The starting design is an antibody Fv, with a heavy chain (HC) and a light chain (LC), directed at D-tyrosyl-tRNA(Tyr) deacylase from an Oscillospiraceae bacterium. Nothing here is measured in a lab: all structures and outcomes are computed predictions.

Target: MRLVIQRVLSASISIDGGPKKSMGKGLVVLFASSLDDGIPSDEAISKLASKTAKMRIFNDGDGKMNLSAEQLGLGIMAVPNFTLFAETAKGNRPSFSSSGERQHALDAFARYCEELEKYPLAQFIKGKFGSDMKVELINNGPVTIIVDTRDW

Starting design: VH: QVQLEQSGAEVKKPGSSVKVSCKASGPDLDNTFISWVRQAPGQGLEWMGRINLKIGVANYAQKFQGRVTFTADKSTATSYMELRSLKSEDTAVYYCARQVIRPDFRGLDVWGLGTTVTVSS VL: DIVMTQSPLSLPVIPGEPASISCRSSQSLLDGNGNSGLDWYLQKPGQSPQLLIYLASKRFSGVPDRFSGSGSGTDFTLTISRVEAEDVGVYYCLQSFDVESLTFGGGTKLEIK

The two are predicted to dock like this:
Amino acid sequence: MRLVIQRVLSASISIDGGPKKSMGKGLVVLFASSLDDGIPSDEAISKLASKTAKMRIFNDGDGKMNLSAEQLGLGIMAVPNFTLFAETAKGNRPSFSSSGERQHALDAFARYCEELEKYPLAQFIKGKFGSDMKVELINNGPVTIIVDTRDW
Amino acid sequence: QVQLEQSGAEVKKPGSSVKVSCKASGPDLDNTFISWVRQAPGQGLEWMGRINLKIGVANYAQKFQGRVTFTADKSTATSYMELRSLKSEDTAVYYCARQVIRPDFRGLDVWGLGTTVTVSS
Amino acid sequence: DIVMTQSPLSLPVIPGEPASISCRSSQSLLDGNGNSGLDWYLQKPGQSPQLLIYLASKRFSGVPDRFSGSGSGTDFTLTISRVEAEDVGVYYCLQSFDVESLTFGGGTKLEIK
């Protein structure tokens, strides 16, 4: 599983031209899972959700990044994003055109969201796998963190 | 379930400080936020700020910035509100309340009985 | 800060009749899940406040179904379908949209005529 996490002042998402879903201060998380890494264990999903909610990247009273979304009770937007596993110009990775790869990605994202939703968050907004999504955000910093379970 | 027990009434002179305690008891105190709310005689409710009981991180309403300090003792699950440089207009009942934060619920669901603070010369 | 404006200030009612209390915010309280971060509290005489309605329209546990909340965005209403004598007290709205900076409305005193 691979995440790109951005610290935001605000964010919104529209899905398939639908109404805009907005949040204030918090995190925007781009999520991908590749079938090449196998089906993630429940422990790996739980650990990834924990790392997301508990990541200490919000400033304290002294201006140091010591506080988490969980500690402040902030919002999280989780967005499924296949292209986090895209290869460079040579196309050395399989396409997600097979139903098995699509189903794997959908299932992994759903399990991650279920675990993440258990935390004390002001808002929890989910993207829709396979949809046309327009994501708008103000990155605060910038602060952008990559979490990759291949490094675990 | 969760209960909030506040310290007793206080009578203070102008220019002094007051420290009110709020002890939380019951299940599910992890990630508990305690809001402090005051009510002057015949007046409405006024939010003063909140504190995360476990980690001791506080946010204050702008009106109280610089005059109030919240602290927490996680070992006793107790929050403290200290208001400095007291004036007669600080005479009020001071409540603590549990703030629950979830996507499907963000209310002040449990309240203390309040602590009366009287500031008189 | 989000300013909350509540009306009326005082609401005399006859038992058995309906009552309605208005709350308006200086900005939208609508979140990305379609909920509005607006709560309603009742403070009965000599008591601490108690939660009635959260997220604009959801009744808190143990609250009678004669209490209902409506509205979205900036305009909110608390409705009591049939006022009872035990409903007397001061009603407050609270915005919980900004979890780091809560703001109460000025209150509405409900009285029996």

Numbering runs sequentially along each chain. Binder residues carry HC or LC, and unprefixed residues are the target's.

HC F33, HC I55 and HC V57 cover L67, Q71 and L72, while HC R50 and HC N52 hydrogen-bond to the backbone there. HC I101, HC R106 and LC V99 gather around A122. LC D31 rests on Q123, LC G32 pairs with the S22 backbone, and LC E100 forms a salt bridge with K25. Each variant is compared with the reference, the best design so far.

## LC 97

Does F to Q at LC position 97, in CDR-L3, damage binding? It doesn't; predicted binding is about the same. Both side chains only graze Q123, so there seems little to lose in this pose. The starting design remains the reference.

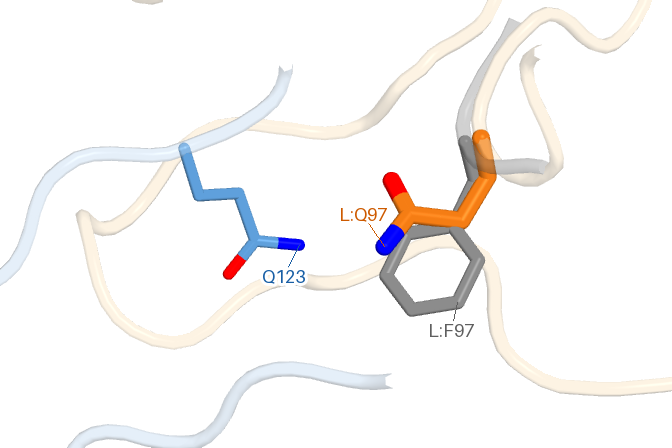
LC F97Q beside Q123, with the old side chain gray, the new one orange and target residues blue. In every panel, a dashed line is a polar contact in that particular model; a bond that most other predictions lack is treated as absent in the text.

## HC 31 and HC 50

If a variant combined N to F at HC position 31 with R to N at HC position 50, would it beat the reference? Probably not; it is predicted to fall short. HC N31 in CDR-H1 lies against P120, and HC R50 in CDR-H2 bonds to the L72 backbone. The variant has no reliable pose. The shorter asparagine may not reach L72, but either mutation could be responsible.

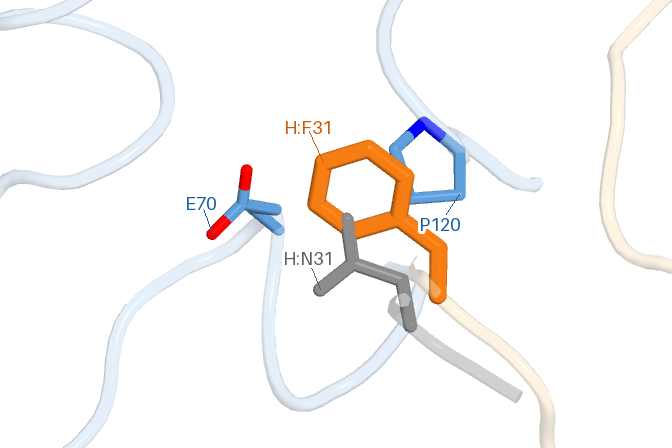
HC N31F with E70 and P120.

## LC 32

Is it correct that G to R at LC position 32, in CDR-L1, outperforms the reference? No; it underperforms in the prediction. The glycine makes a backbone hydrogen bond with S22, whereas the arginine variant cannot be placed with confidence. A long, positive side chain may fit poorly so near K20 and K21.

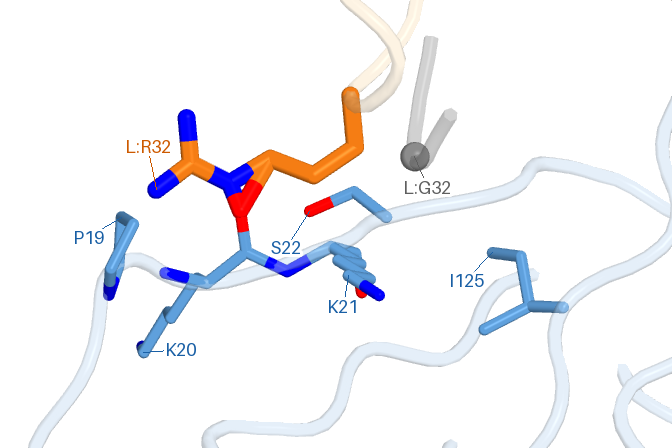
LC G32R with K20, K21, S22 and I125.

## HC 103 and LC 33

With P to L at HC position 103 and N to Y at LC position 33, is binding less or more avid? Far more avid, by prediction. Both original residues merely skim the target. HC L103 in CDR-H3 now packs against E117, L121, Q123 and F124. LC Y33 in CDR-L1 lies against F124 and E117 and hydrogen-bonds to the latter.

The larger side chains appear to cover a shared, partly hydrophobic patch, though this variant cannot divide the credit. It becomes the reference.

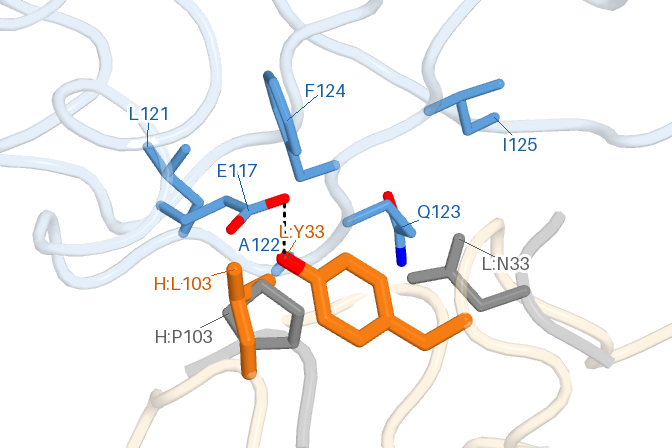
HC P103L and LC N33Y with E117, L121, Q123 and F124.

## HC 103

Does L to R at HC position 103 damage binding? It does; predicted binding suffers badly. The leucine's packing from E117 to F124 gives way to an uncertain pose. Although E117 offers an opposite charge, the patch seems to prefer a nonpolar side chain.

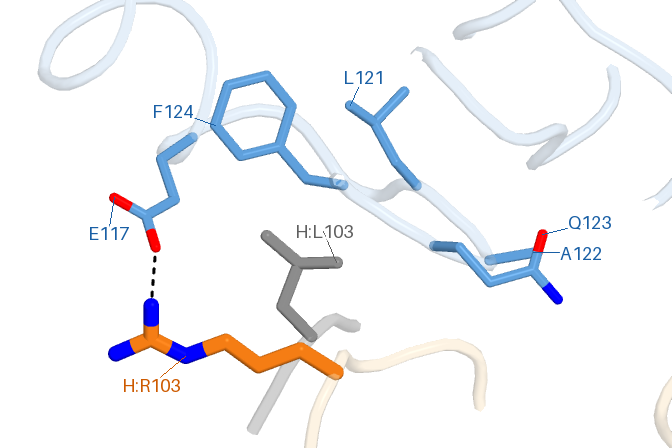
HC L103R with E117, L121, Q123 and F124.

## LC 97

Would a variant with F to D at LC position 97 beat the reference? Probably not; it is expected to fall far short. In the current reference, LC F97 packs against S22, M23 and Q123, and makes a backbone hydrogen bond to Q123. Aspartate leaves no dependable pose. Glutamine was tolerated when this position hardly touched the target, so the cost may reflect the closer fit, the added charge, or both.

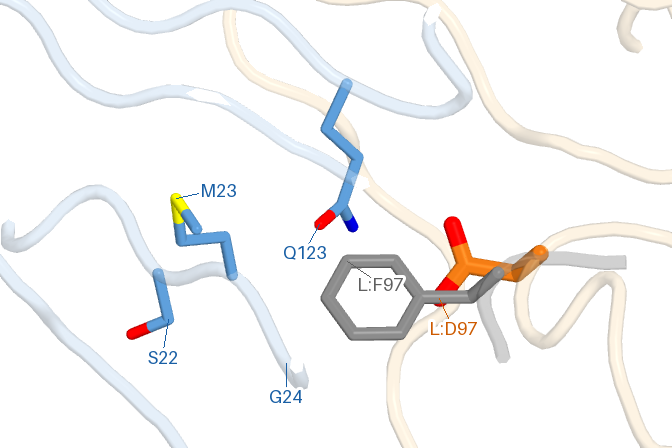
LC F97D with S22, M23 and Q123.

## LC 34

Is it correct that G to D at LC position 34, in CDR-L1, outperforms the reference? Yes; it is predicted to bind better. The glycine has no lasting contact, while aspartate forms a salt bridge with K21. LC L30 also gains packing on K21 and a backbone hydrogen bond with S22, although LC F97 loses its packing on Q123. The charge pair plausibly anchors the loop along this strand. This variant becomes the reference.

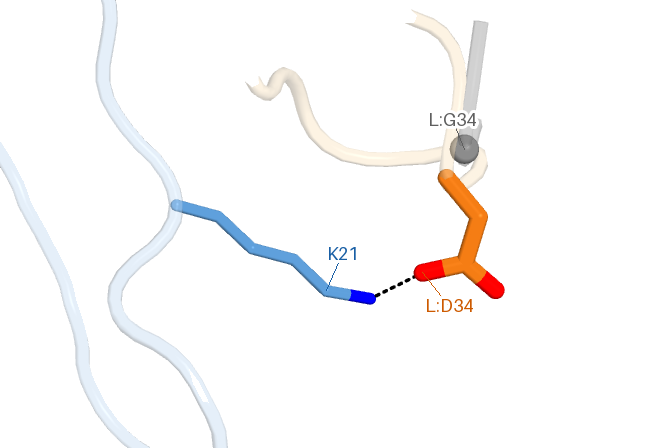
LC G34D with K21.

## HC 106

Does R to Y at HC position 106, in CDR-H3, make binding less or more avid? Much less avid, in the prediction. Arginine packs against A122 and hydrogen-bonds to its backbone; tyrosine scarcely reaches it. LC G32 and LC F97 gain contacts with Q123, but LC L30 loses K21 and S22, and LC F97 loses S22. The arginine may hold the whole interface in register.

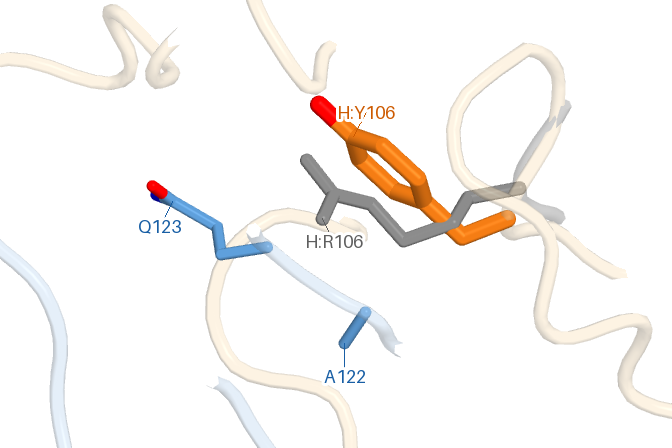
HC R106Y with A122 and Q123.

## LC 31

Does D to F at LC position 31, in CDR-L1, damage binding? It does; the predicted loss is large. Both residues pack against Q123, but with phenylalanine LC L30 loses K21 and S22, and LC Y33 loses its bond to E117. The bulky ring probably displaces its neighbors in the loop.

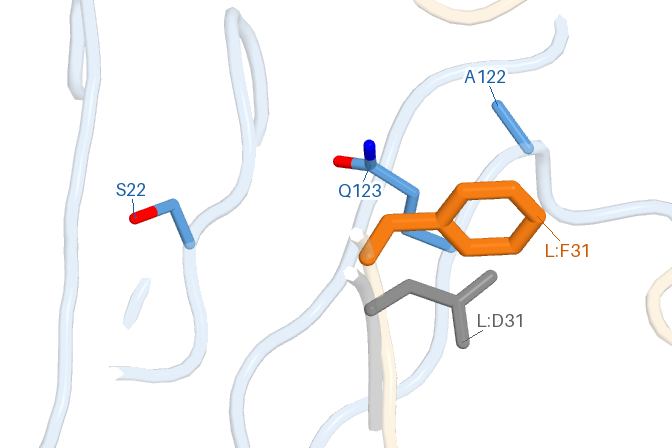
LC D31F with S22, A122 and Q123.

## HC 31

Would a variant with N to R at HC position 31 beat the reference? Probably not; it is modelled as weaker. The asparagine now only brushes P120, while arginine packs against it and forms a salt bridge with E70. These added contacts do not explain the decline.

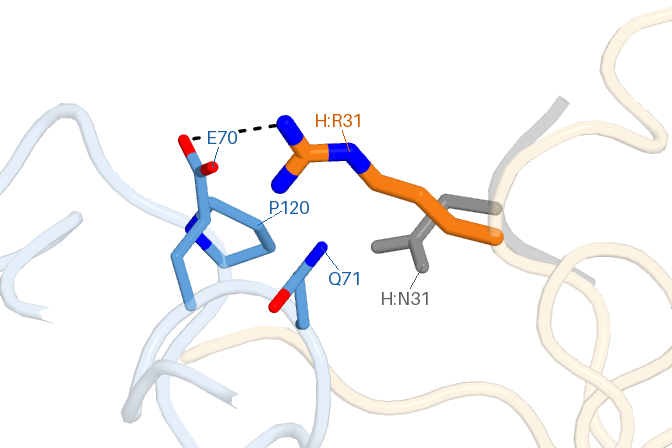
HC N31R with E70, Q71 and P120.

## HC 33

Is it correct that F to V at HC position 33, in CDR-H1, outperforms the reference? No; predicted binding is weaker. Phenylalanine rests on L72, and valine, probably too short, keeps no steady contact. HC I55 gains packing on L67, while LC L30 loses it on K21.

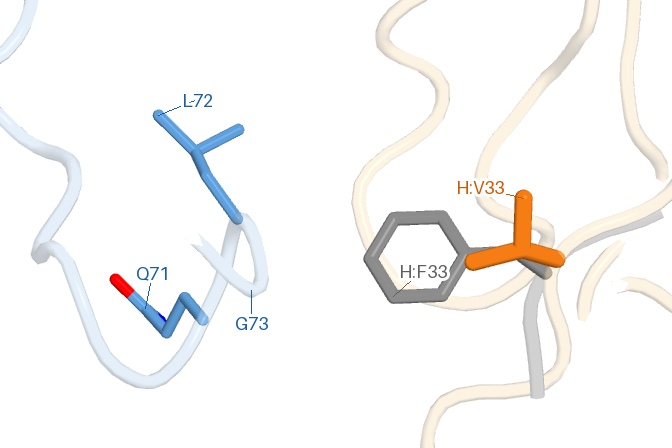
HC F33V with Q71, L72 and G73.

## HC 103

Does L back to P at HC position 103 make binding less or more avid? Far less avid, as computed. Proline only grazes Y119 and L121, giving up the leucine's broad packing, and LC L30 slips off K21. Since LC Y33 is still present, this shows that the leucine matters in its own right.

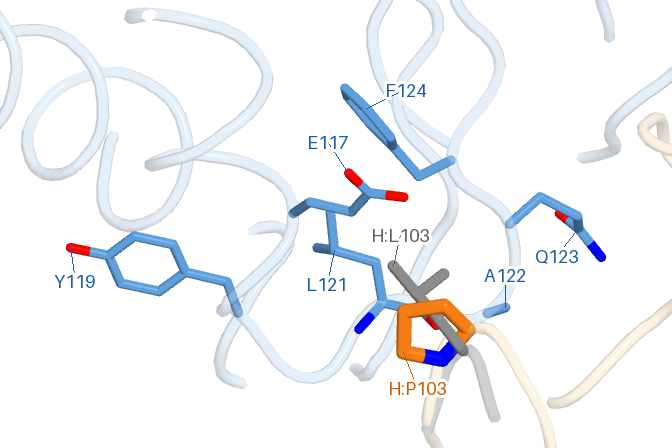
HC L103P with E117, Y119, L121, Q123 and F124.

## HC 33

Does F to M at HC position 33 damage binding? It does; predicted binding drops sharply. Methionine makes only glancing contact with Q71 and L72. LC F97 regains Q123, but LC L30 loses K21 and S22. Taken with valine, this suggests that hydrophobicity alone is not enough, and that L72 suits a broad, rigid ring.

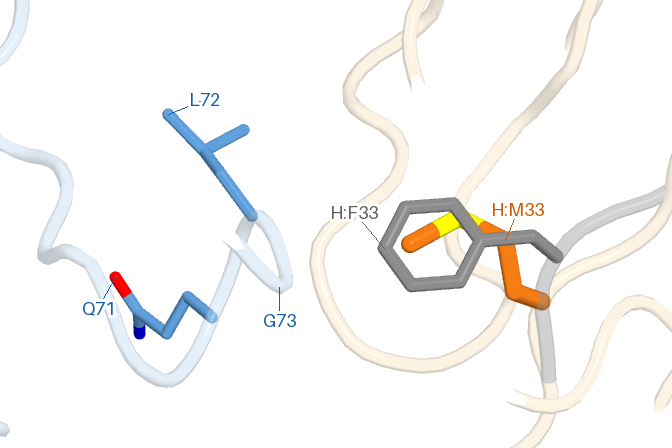
HC F33M with Q71, L72 and G73.

## HC 50 and LC 32

If R to Y at HC position 50 were paired with G to W at LC position 32, would the variant beat the reference? Probably not; it is predicted to fall far short. HC R50 bonds to the L72 backbone, and LC G32 now lightly touches K21, F124 and I125. No trustworthy pose emerges for the variant. A lost bond or crowding by tryptophan could be the cause, and the two cannot be separated.

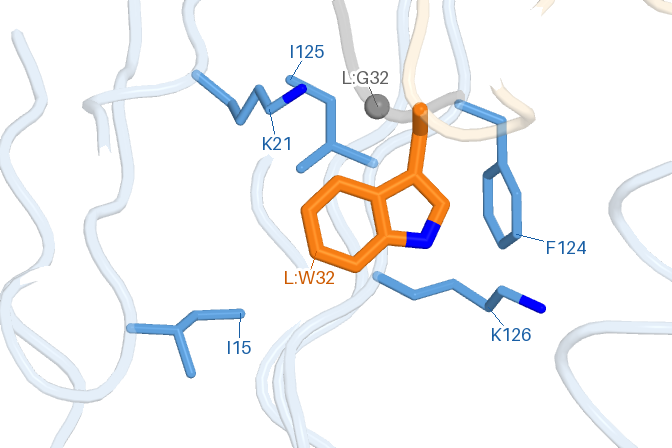
LC G32W with K21, F124 and I125.

## HC 102

Is it correct that R to T at HC position 102, in CDR-H3, outperforms the reference? No; it is expected to underperform. Both residues have only marginal contact with L121, and LC L30 loses its packing on K21. The local contacts offer no clear explanation.

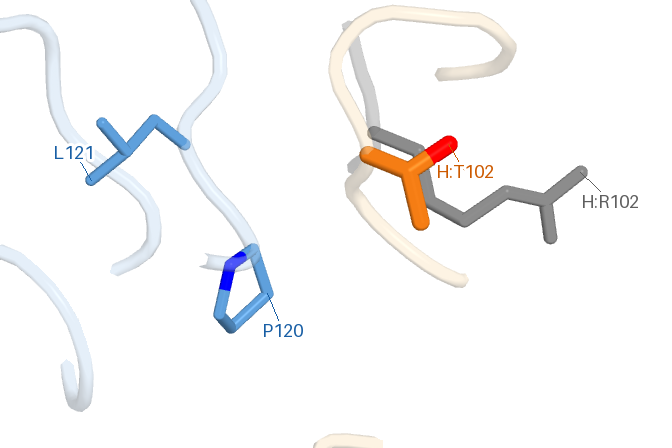
HC R102T with P120 and L121.

## HC 55

Does I to E at HC position 55, in CDR-H2, make binding less or more avid? Less avid, the prediction says. Isoleucine sits loosely by L67 and Q71. Glutamate adds a hydrogen bond to Q71, but LC L30 again loses K21. One bond may not repay the cost of putting a charge beside L67.

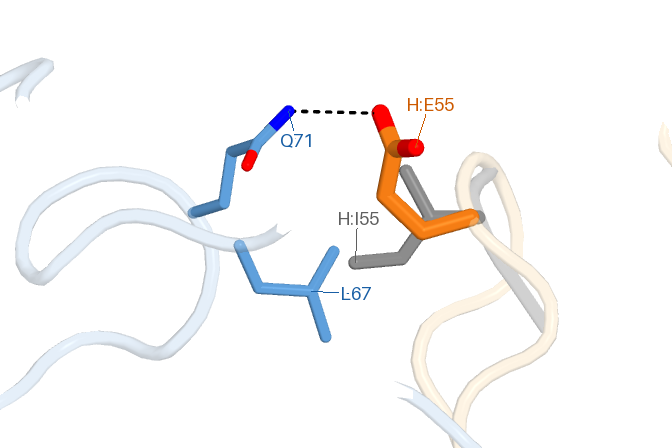
HC I55E with L67 and Q71.

## LC 31

Does D to E at LC position 31 damage binding? It doesn't; predicted binding improves. Glutamate keeps the packing on Q123 and adds a hydrogen bond to it. One extra methylene probably supplies the reach without phenylalanine's bulk. This variant becomes the reference.

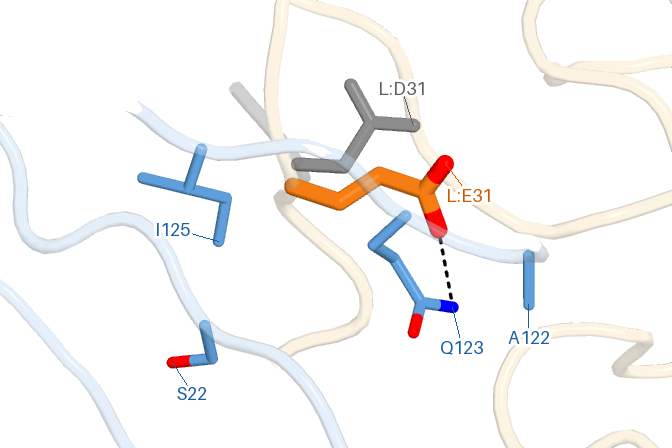
LC D31E with S22, A122, Q123 and I125.

## What the target wants

The best design carries P to L at HC position 103, and D to E, N to Y and G to D at LC positions 31, 33 and 34. It has a confidently modelled interface and is predicted to bind far better than the start.

Final design: VH: QVQLEQSGAEVKKPGSSVKVSCKASGPDLDNTFISWVRQAPGQGLEWMGRINLKIGVANYAQKFQGRVTFTADKSTATSYMELRSLKSEDTAVYYCARQVIRLDFRGLDVWGLGTTVTVSS VL: DIVMTQSPLSLPVIPGEPASISCRSSQSLLEGYDNSGLDWYLQKPGQSPQLLIYLASKRFSGVPDRFSGSGSGTDFTLTISRVEAEDVGVYYCLQSFDVESLTFGGGTKLEIK

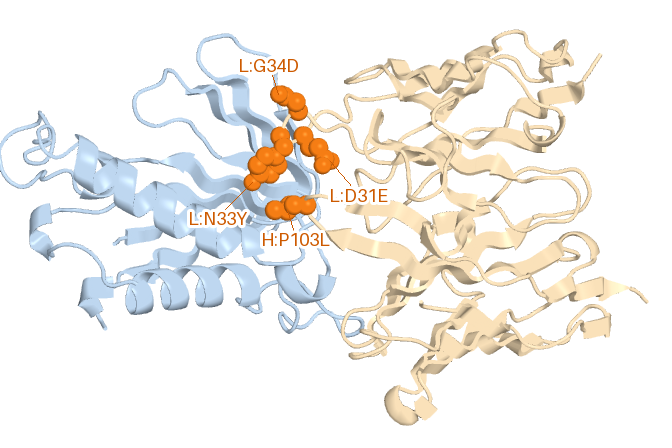
The final complex, with the target pale blue, the binder pale orange and the side chains that differ from the start as orange spheres.

The predictions favor nonpolar packing on the patch around L121 and F124, supplied by leucine at HC 103. Tyrosine at LC 33 adjoins it and bonds to E117, though it is never tested alone. They also favor acidic side chains in CDR-L1: aspartate at LC 34 for K21 and glutamate at LC 31 for Q123.

Worth keeping are the aromatic rings of HC F33 on L72 and LC F97 on S22 and M23, and the bond from HC R106 to the A122 backbone. HC R50 also bonds to the target's backbone, but the evidence for it comes only from paired mutations.

The predictions disfavor arginine or proline at HC 103, aspartate at LC 97, bulk at LC 31 or LC 32, and the replacements tried at HC 31, HC 55 and HC 102. A new salt bridge or hydrogen bond is no guarantee of improvement, and many weaker variants loosen LC L30 from K21, so judge each mutation across the whole interface.